Mutating an antibody Fv against a bacterial KTSC domain-containing protein

Target, the KTSC domain-containing protein: MHGLDSLSLAAAGYDAREKELTLAFRHGGIYRYFGVPRRAYRALMRAESKGQFFTGQIRGHYRFEKLDSP

Starting Fv, with heavy (HC) and light (LC) chains each numbered sequentially: VH: EVQLVESGGDLVKPGGSLKLSCAASGFTVSSKIMSWVRQTPDKRLEWVATIFSGGGRTYYPDTVKGRFTISRDNAKNTLYLQMSSLKSEDTAMYYCTRVWVSTTNLALVIAYWGQGTSVTVSS VL: NIMMTQSPSSLAVSAGEKVTMNCKSSQSLVGDNGINKYLAWYQQKPGQSPKLLIYWVSNRYSGVPDRFTGSGSGTDFTLTISSVQTEDLAVYYCHQGIIYSPQTFGGGTKLEIK

Predicted structure:
């Protein structure tokens, strides 16, 4: 699914109140992940490779929706 | 050409209910992020509801949460705002809006605004 | 919620003059990646709906004349009109559109032409 270019995170944001992680990918759209603890968000932001962290720790671990198209 | 045409604004008593409609043309409502923004008599703008594309997850500020419901009817290409337990502070011009978001950052930008429909909540 | 404060609340200038109006946020509008892109400006002419003027702090929307310039970062943002025209009579609103936070608007700056 993801080549190195397709895993380019452009932006990330977190709502601690709702435990919602929002990720924008340069060429893959915008996704919201649910039930994400704050520690996972902070680990993502501190990761040396955010793409590898996403693939290993976020993708497939949380329910999600694509926000910018069905 | 993108058009957003609101209707259903009225004079209602406090505690009443009202359902606003927004007929969309030039695009498919379900494929876009849609919001309602209101303008109070003192000309301040306040966001009141968003429905995201796809699964249609909805969000509200605390001022209207539990009282307002944004929804859409894809067959009619129409956005709705169901308002209940109306208060005098809900008096405003209500705008249907189409929202754009960039894949390079997470900024919501209100690209299109309807002409508005007026709601007055008064005894 | 992020409060947006605009100043001045109103001003009047002669056509051809330069106008600067300010928007301040109660929190930094810089994303965690260090890029401040959440700020937009809307123009509302008398009797009309608001319309998008500037997005991502400094990008002019389609059809917006280049006399309109947005700038700023962090918590402090500016809309400048380099040579005001009579058709610029309007209220100008700043807006933060963070997708993961409640959206908020400034109170507006009313621009009048003498």
């Amino acid at each position: 699914m993801h080549g190195l270019d397709s895993l380019s995170l452009a932006a990330a944001g977190y709502d601690a109140r709702e435990k919602e992680l929002t990720l924008a990918f340069r060429h893959g759209g915008i996704y919201r992940y649910f039930g994400v603890p704050r520690r996972a968000y902070r680990a993502l932001m501190r990761a040396e490779s955010k793409g590898q962290f996403f693939t290993g720790q976020i993708r497939g671990h949380y329910r999600f929706e694509k926000l910018d198209s069905p | 050409e993108v058009q957003l045409v609101e209707s259903g604004g009225d004079l209602v008593k406090p505690g009443g209910s009202l359902k606003l409609s927004c007929a969309a043309s030039g695009f498919t409502v379900s494929s876009k992020i849609m919001s309602w923004v209101r303008q109070t008599p003192d000309k301040r703008l306040e966001w009141v509801a968003t429905i995201f594309s796809g699964g249609g997850r909805t969000y509200y500020p605390d001022t209207v949460k539990g009282r307002f419901t944004i929804s859409r009817d894809n067959a009619k290409n129409t956005l709705y705002l169901q308002m209940s337990s109306l208060k005098s502070e809900d008096t405003a011009m209500y705008y249907c809006t189409r929202v754009w978001v960039s894949t390079t950052n997470l900024a919501l930008v209100i690209a299109y605004w309807g002409q508005g429909t007026s709601v007055t909540v008064s005894s | 919620n992020i409060m947006m404060t605009q100043s001045p609340s109103s001003l009047a200038v002669s056509a051809g003059e330069k106008v600067t109006m300010n928007c301040k946020s109660s929190q930094s509008l810089v994303g965690d990646n260090g890029i401040n892109k959440y700020l937009a400006w809307y123009q509302q002419k008398p009797g009309q709906s608001p319309k998008l003027l500037i997005y991502w702090v400094s990008n002019r929307y389609s059809g917006v004349p280049d006399r309109f310039t947005g700038s700023g970062s962090g918590t402090d943002f500016t809309l400048t009109i380099s040579s005001v025209q009579t058709e610029d009579l309007a209220v100008y609103y700043c807006h933060q559109g963070i997708i993961y936070s409640p959206q908020t608007f400034g109170g507006g700056t009313k621009l009048e032409i003498k």

All structures and binding effects here are model predictions, and experiments might show something different.

1. LC I99Y, in CDR-L3, decreased predicted affinity. Ile99 had rested against target Thr22, with its backbone hydrogen-bonded to target Arg32. The tyrosine could not be placed reliably, so the cause is uncertain, although its larger ring may have been hard to accommodate. The starting design was kept.

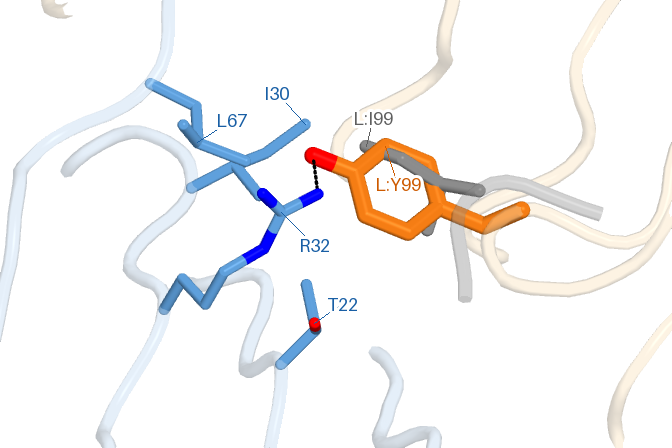
LC I99Y near target Thr22, Ile30 and Arg32, with the old side chain gray, the new one orange and target residues blue. Dashes in these pictures mark polar contacts in a single prediction; the text counts only contacts that most of the models share.

2. HC T103R, in CDR-H3, increased predicted affinity. Thr103 had hydrogen-bonded to the backbone of target Arg26 and lain against Gly29. Arginine instead bonded to the target's Gly28 backbone and leaned on Ile30, while HC Arg57 gained contact with target Glu65. Arginine's long hydrocarbon stem and polar tip probably suited this mix of nonpolar surface and backbone. This candidate became the best design so far.

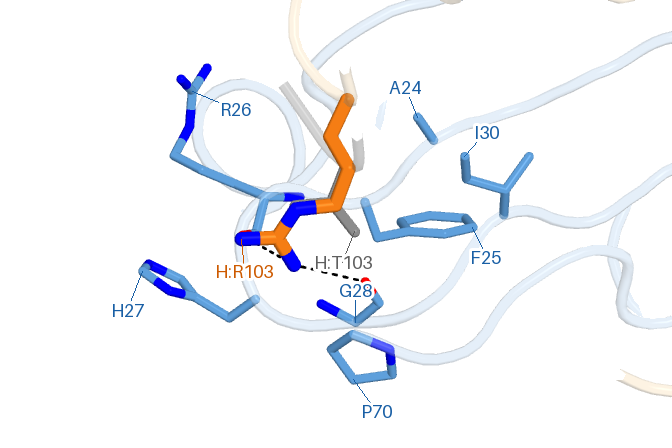
HC T103R with target Arg26, Gly28 and Ile30.

3. LC D32K, in CDR-L1, was expected to reduce affinity and was dropped. Asp32 had hydrogen-bonded to Tyr41 on a target helix. Lysine still touched that residue but lost the bond, suggesting that a carboxylate was a better partner for the tyrosine hydroxyl.

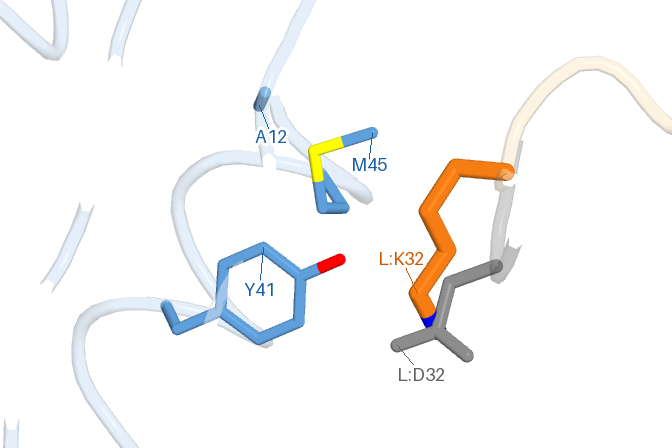
LC D32K with target Ala12, Tyr41 and Met45.

4. HC G55R/R57L/L106I gave a predicted loss and was discarded. In CDR-H2, Leu57 gave up the salt bridge to target Glu65, and Arg55 formed one in its place. In CDR-H3, Leu106 had covered target Ala11, Ala12, Thr22, Ala24 and Ile30, whereas isoleucine reached only Ala11 and Ile30. HC Ser53 also lost bonds to target Leu67 and Asp68. Poorer coverage of the strands may have contributed, but no mutation was tested alone.

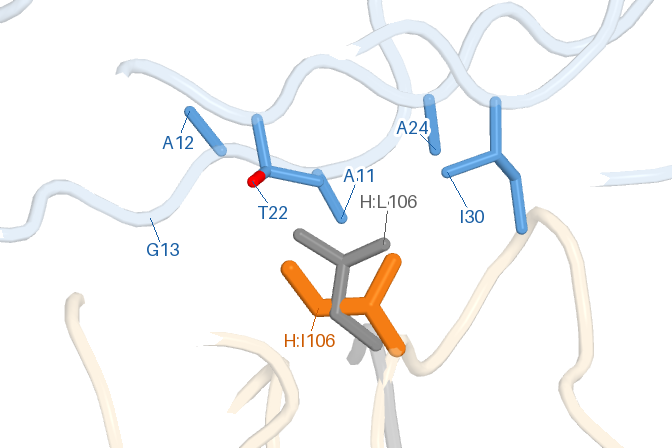
HC L106I with target Ala11, Ala12, Thr22, Ala24 and Ile30.

5. With HC R103K/L106M and LC D32N, predicted affinity was lower, and the candidate was set aside. Lys103 and Met106 reproduced the contacts of the residues they replaced, but neutral Asn32 lost its hold on target Tyr41. That lost bond is a plausible cause, though HC Arg57 also came near the similarly charged target Arg63.

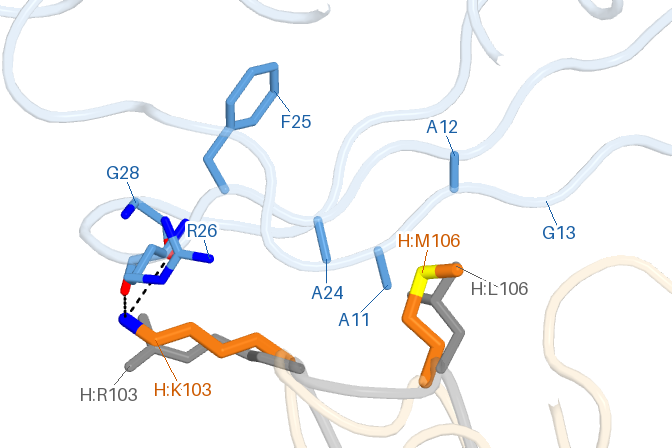
HC R103K/L106M with target Ala11, Ala12, Ala24 and Gly28.

6. HC R103Q underperformed in silico, so arginine stayed. The shorter, uncharged glutamine only brushed the target, losing both the hydrogen bond to the Gly28 backbone and the firm contact with Ile30. It apparently could not anchor this part of CDR-H3 as arginine had.

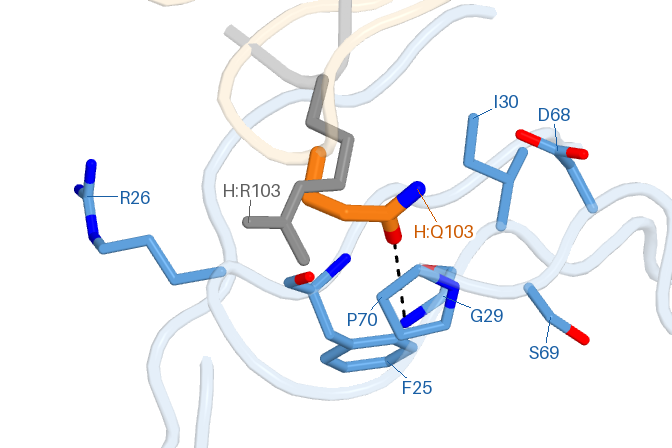
HC R103Q with target Arg26, Gly29 and Ile30.

7. HC G55S, in CDR-H2, left predicted affinity essentially unchanged and was not adopted. Glycine had merely grazed target Lys66, whereas serine hydrogen-bonded to Glu65 and the Lys66 backbone. Such bonds often replace equally good ones to water, which may explain the lack of benefit.

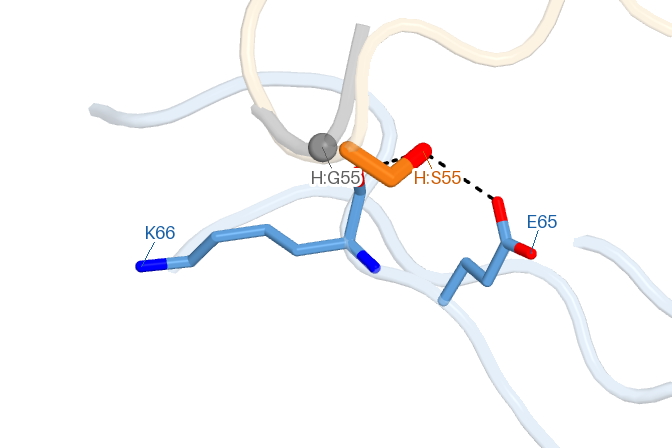
HC G55S with target Glu65 and Lys66.

8. LC Y100L, in CDR-L3, caused a large predicted loss and was rejected. Tyr100 had lain against target Gly13 and Tyr14. Leucine kept these contacts and added Asp15 and Thr22, but LC Ile99 lost its backbone bond to target Arg32, and HC Arg57 came close to that same positive side chain. A flat ring with a polar tip probably suited this strand surface better than a branched hydrocarbon.

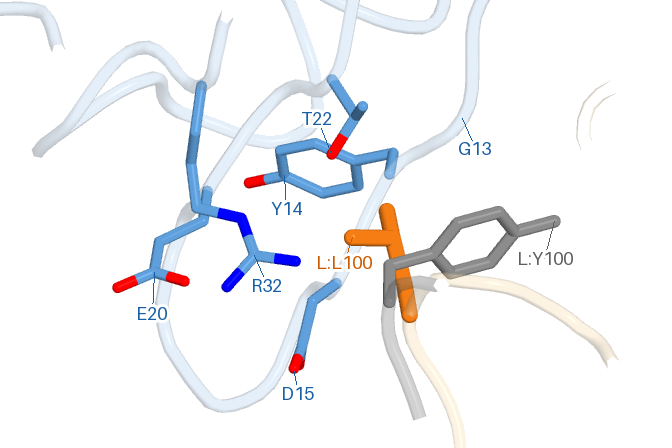
LC Y100L with target Gly13, Tyr14, Asp15, Thr22 and Arg32.

9. LC N33F, in CDR-L1, was expected to enhance affinity. Asn33 had made no lasting contact, but phenylalanine settled among target Leu9, Ala10, Ala11, Ala12, Met45 and Lys50. Burying this largely nonpolar patch between strand and helices probably outweighed the contact that LC Tyr100 lost with target Tyr14. The candidate became the best design so far.

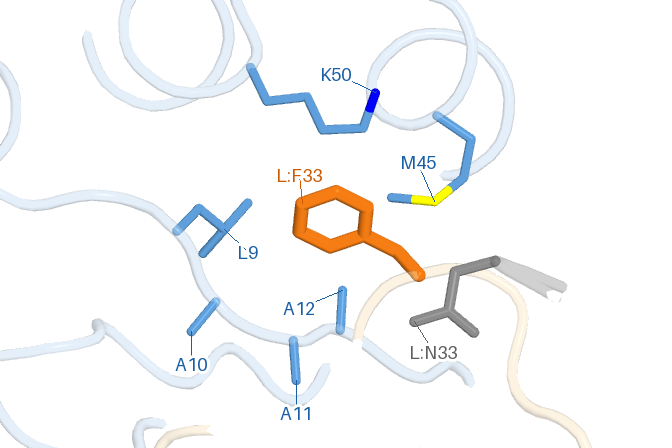
LC N33F with target Leu9, Ala10, Ala11, Ala12, Met45 and Lys50.

10. Predicted affinity decreased with LC D32E, and aspartate was retained. Glutamate preserved the hydrogen bond to target Tyr41 and the contact with Met45, and it also reached Ala12. These contacts do not explain the loss, although a longer side chain can cost more to immobilize.

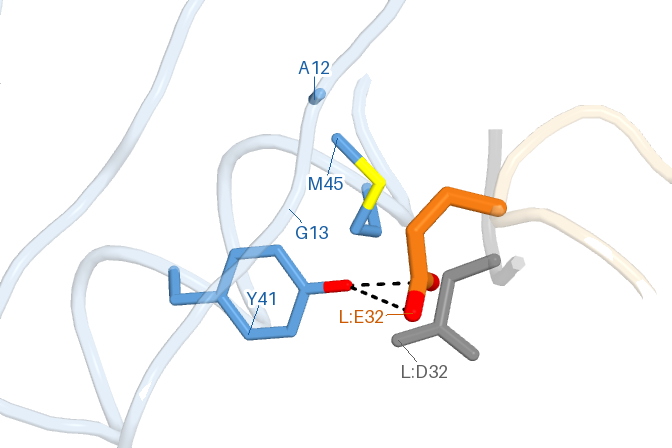
LC D32E with target Ala12, Tyr41 and Met45.

11. LC Q103W, in CDR-L3, lowered predicted affinity sharply and was abandoned. Neither residue engaged the target, yet the interface changed elsewhere: HC Arg57 gained a salt bridge to target Glu18, while HC Ser53 lost its bonds to the target's Leu67 backbone. The bulky indole may have acted indirectly, by disturbing the antibody's loops.

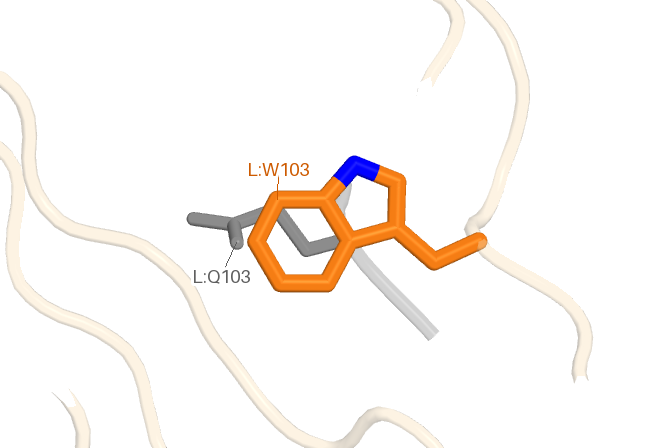
LC Q103W, with no target residue close enough to be drawn.

12. HC F52W, in CDR-H2, gave lower predicted affinity and was not kept. Both rings rested on target Leu67. With tryptophan, however, neighboring HC Ser53 lost a backbone bond to Leu67, and HC Ile33 and Arg57 lost contact with target Asp68 and Glu65, respectively. In this background, the larger ring seemed to unsettle its neighbors without reaching new surface.

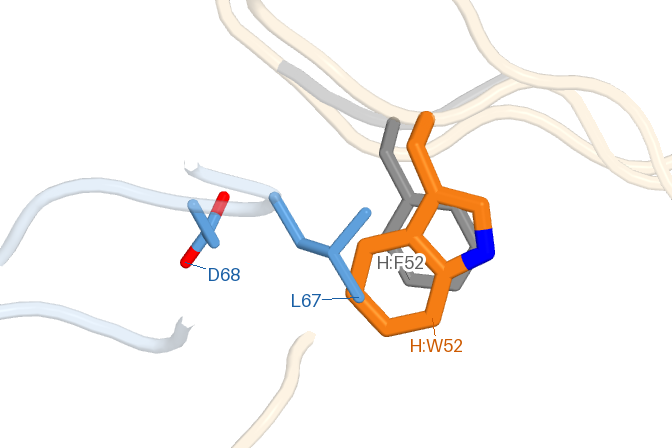
HC F52W with target Leu67 and Asp68.

13. HC F52H with LC D32E/I99T was expected to reduce affinity greatly and went no further. His52 still touched target Leu67, and Thr99 kept the backbone bond to target Arg32. Glu32 held target Tyr41 but not Met45, and HC Arg57 lost its salt bridge to target Glu65. D32E had already been unfavorable alone, and the more polar residues at 52 and 99 may have added to the loss.

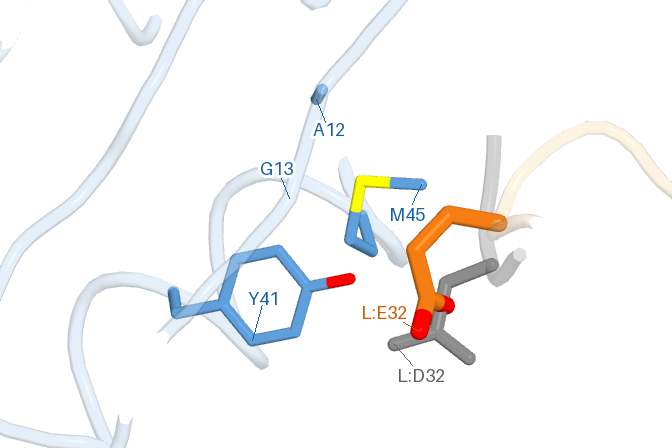
LC D32E with target Ala12, Gly13, Tyr41 and Met45.

14. HC F52W/S102G/R103T outperformed the best design so far in silico and replaced it. Trp52 now contacted target Arg32 as well as Leu67. In CDR-H3, Gly102 only grazed target Ile30, as serine had. Thr103 surrendered arginine's contacts, including a salt bridge to target Asp68 present in this background. Elsewhere, HC Arg57 gained a salt bridge to target Glu18, and HC Trp100 met target Pro70. Because F52W alone had been unfavorable and arginine had earlier beaten threonine, the gain may reflect a combined rearrangement, perhaps eased by glycine's flexibility. No single mutation can be credited.

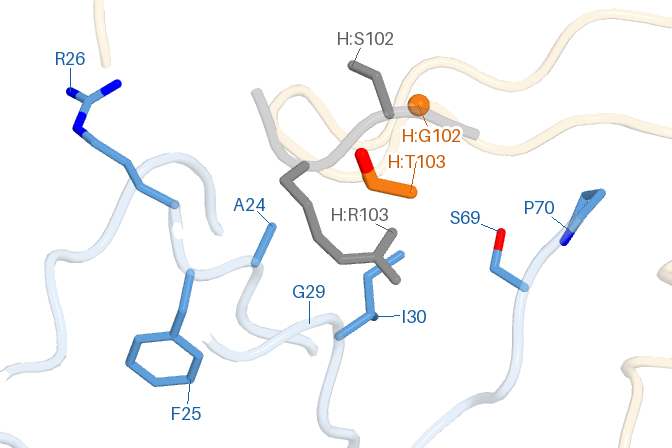
HC S102G/R103T with target Ala24, Phe25, Ile30 and Ser69.

15. Predicted affinity was about the same after HC T104F, in CDR-H3, so threonine remained. Both residues lay against target Arg26, and phenylalanine also touched Gly28. The ring presumably buried too little additional surface to matter.

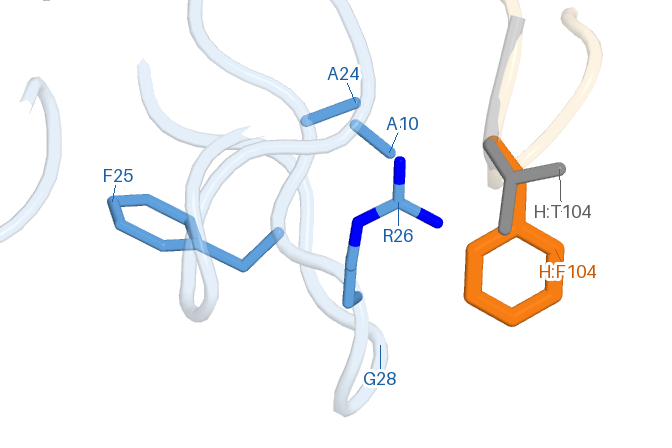
HC T104F with target Arg26 and Gly28.

16. HC T104Q/L106T with LC F33I produced a large predicted loss and was discarded. Gln104 added a hydrogen bond to target Arg26, but Thr106 retained only target Ala11 from leucine's broad footprint, and LC Ile33 no longer reached target Ala10. The binding orientation shifted, and HC Tyr59 lost its bond to target Glu20. Shrinking the hydrophobic residues was a likely cause, though their effects were not separated.

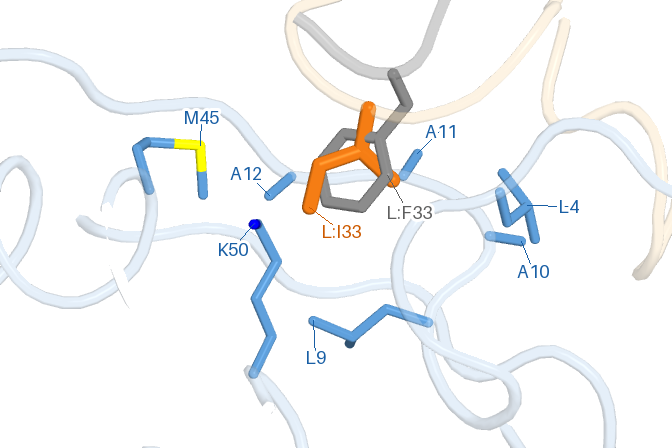
LC F33I with target Leu9, Ala10, Ala11, Ala12, Met45 and Lys50.

17. HC S31G/Y59W with LC Y100H decreased predicted affinity and was not carried forward. Position 31, in CDR-H1, only skimmed target Asp68 with either residue. In CDR-H2, Tyr59 had hydrogen-bonded to target Glu20 and Arg32, whereas tryptophan made no lasting contact. His100 stayed against target Gly13, Tyr14 and Asp15 but lost the bonds that Tyr100 now made to Glu20, Thr22 and Arg32. Removing both tyrosine hydroxyls probably dismantled a shared polar network.

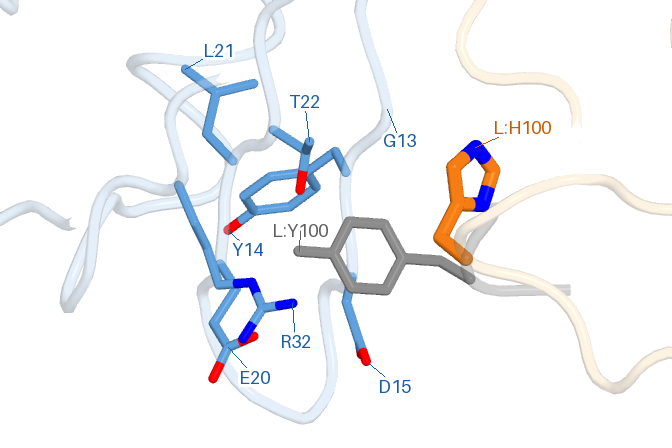
LC Y100H with target Gly13, Tyr14, Asp15, Glu20, Thr22 and Arg32.

Candidate 14 was the best overall, with a confidently modeled interface and much higher predicted affinity than the starting design. It differed from the start by HC F52W/S102G and LC N33F, since HC position 103 had returned to threonine.

Final design: VH: EVQLVESGGDLVKPGGSLKLSCAASGFTVSSKIMSWVRQTPDKRLEWVATIWSGGGRTYYPDTVKGRFTISRDNAKNTLYLQMSSLKSEDTAMYYCTRVWVGTTNLALVIAYWGQGTSVTVSS VL: NIMMTQSPSSLAVSAGEKVTMNCKSSQSLVGDFGINKYLAWYQQKPGQSPKLLIYWVSNRYSGVPDRFTGSGSGTDFTLTISSVQTEDLAVYYCHQGIIYSPQTFGGGTKLEIK

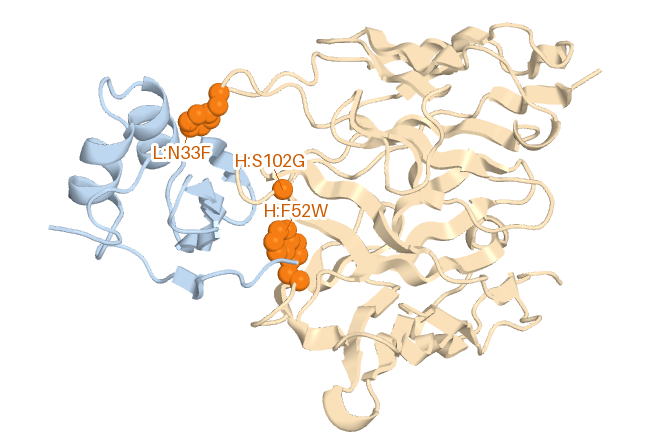
The final complex, with the target pale blue, the binder pale orange and side chains that differ from the start shown as orange spheres.

Against this target, the predictions favor broad hydrophobic coverage beside a tyrosine-based polar network. LC Phe33 suits the patch between target Leu9–Ala12, Met45 and Lys50, and HC Leu106 spans the strands from target Ala11 to Ile30. LC Tyr100 and HC Tyr59 offer hydroxyls to target Glu20 and Arg32, while the short, acidic LC Asp32 pairs with target Tyr41. Support for Leu106 and Tyr59 comes only from combined mutations. In the final model, HC Trp52 contacts target Arg32 and Leu67, and HC Arg57 forms salt bridges with target Glu18 and Glu20, but the preferred residues at HC 52 and 103 depend on the surrounding sequence.

The predictions argue against replacing either tyrosine, shrinking the hydrophobic anchors, lengthening LC Asp32 or reversing its charge, and placing bulky aromatics at LC 99 or 103. Extra contacts at HC 55 or 104 offered no clear predicted gain.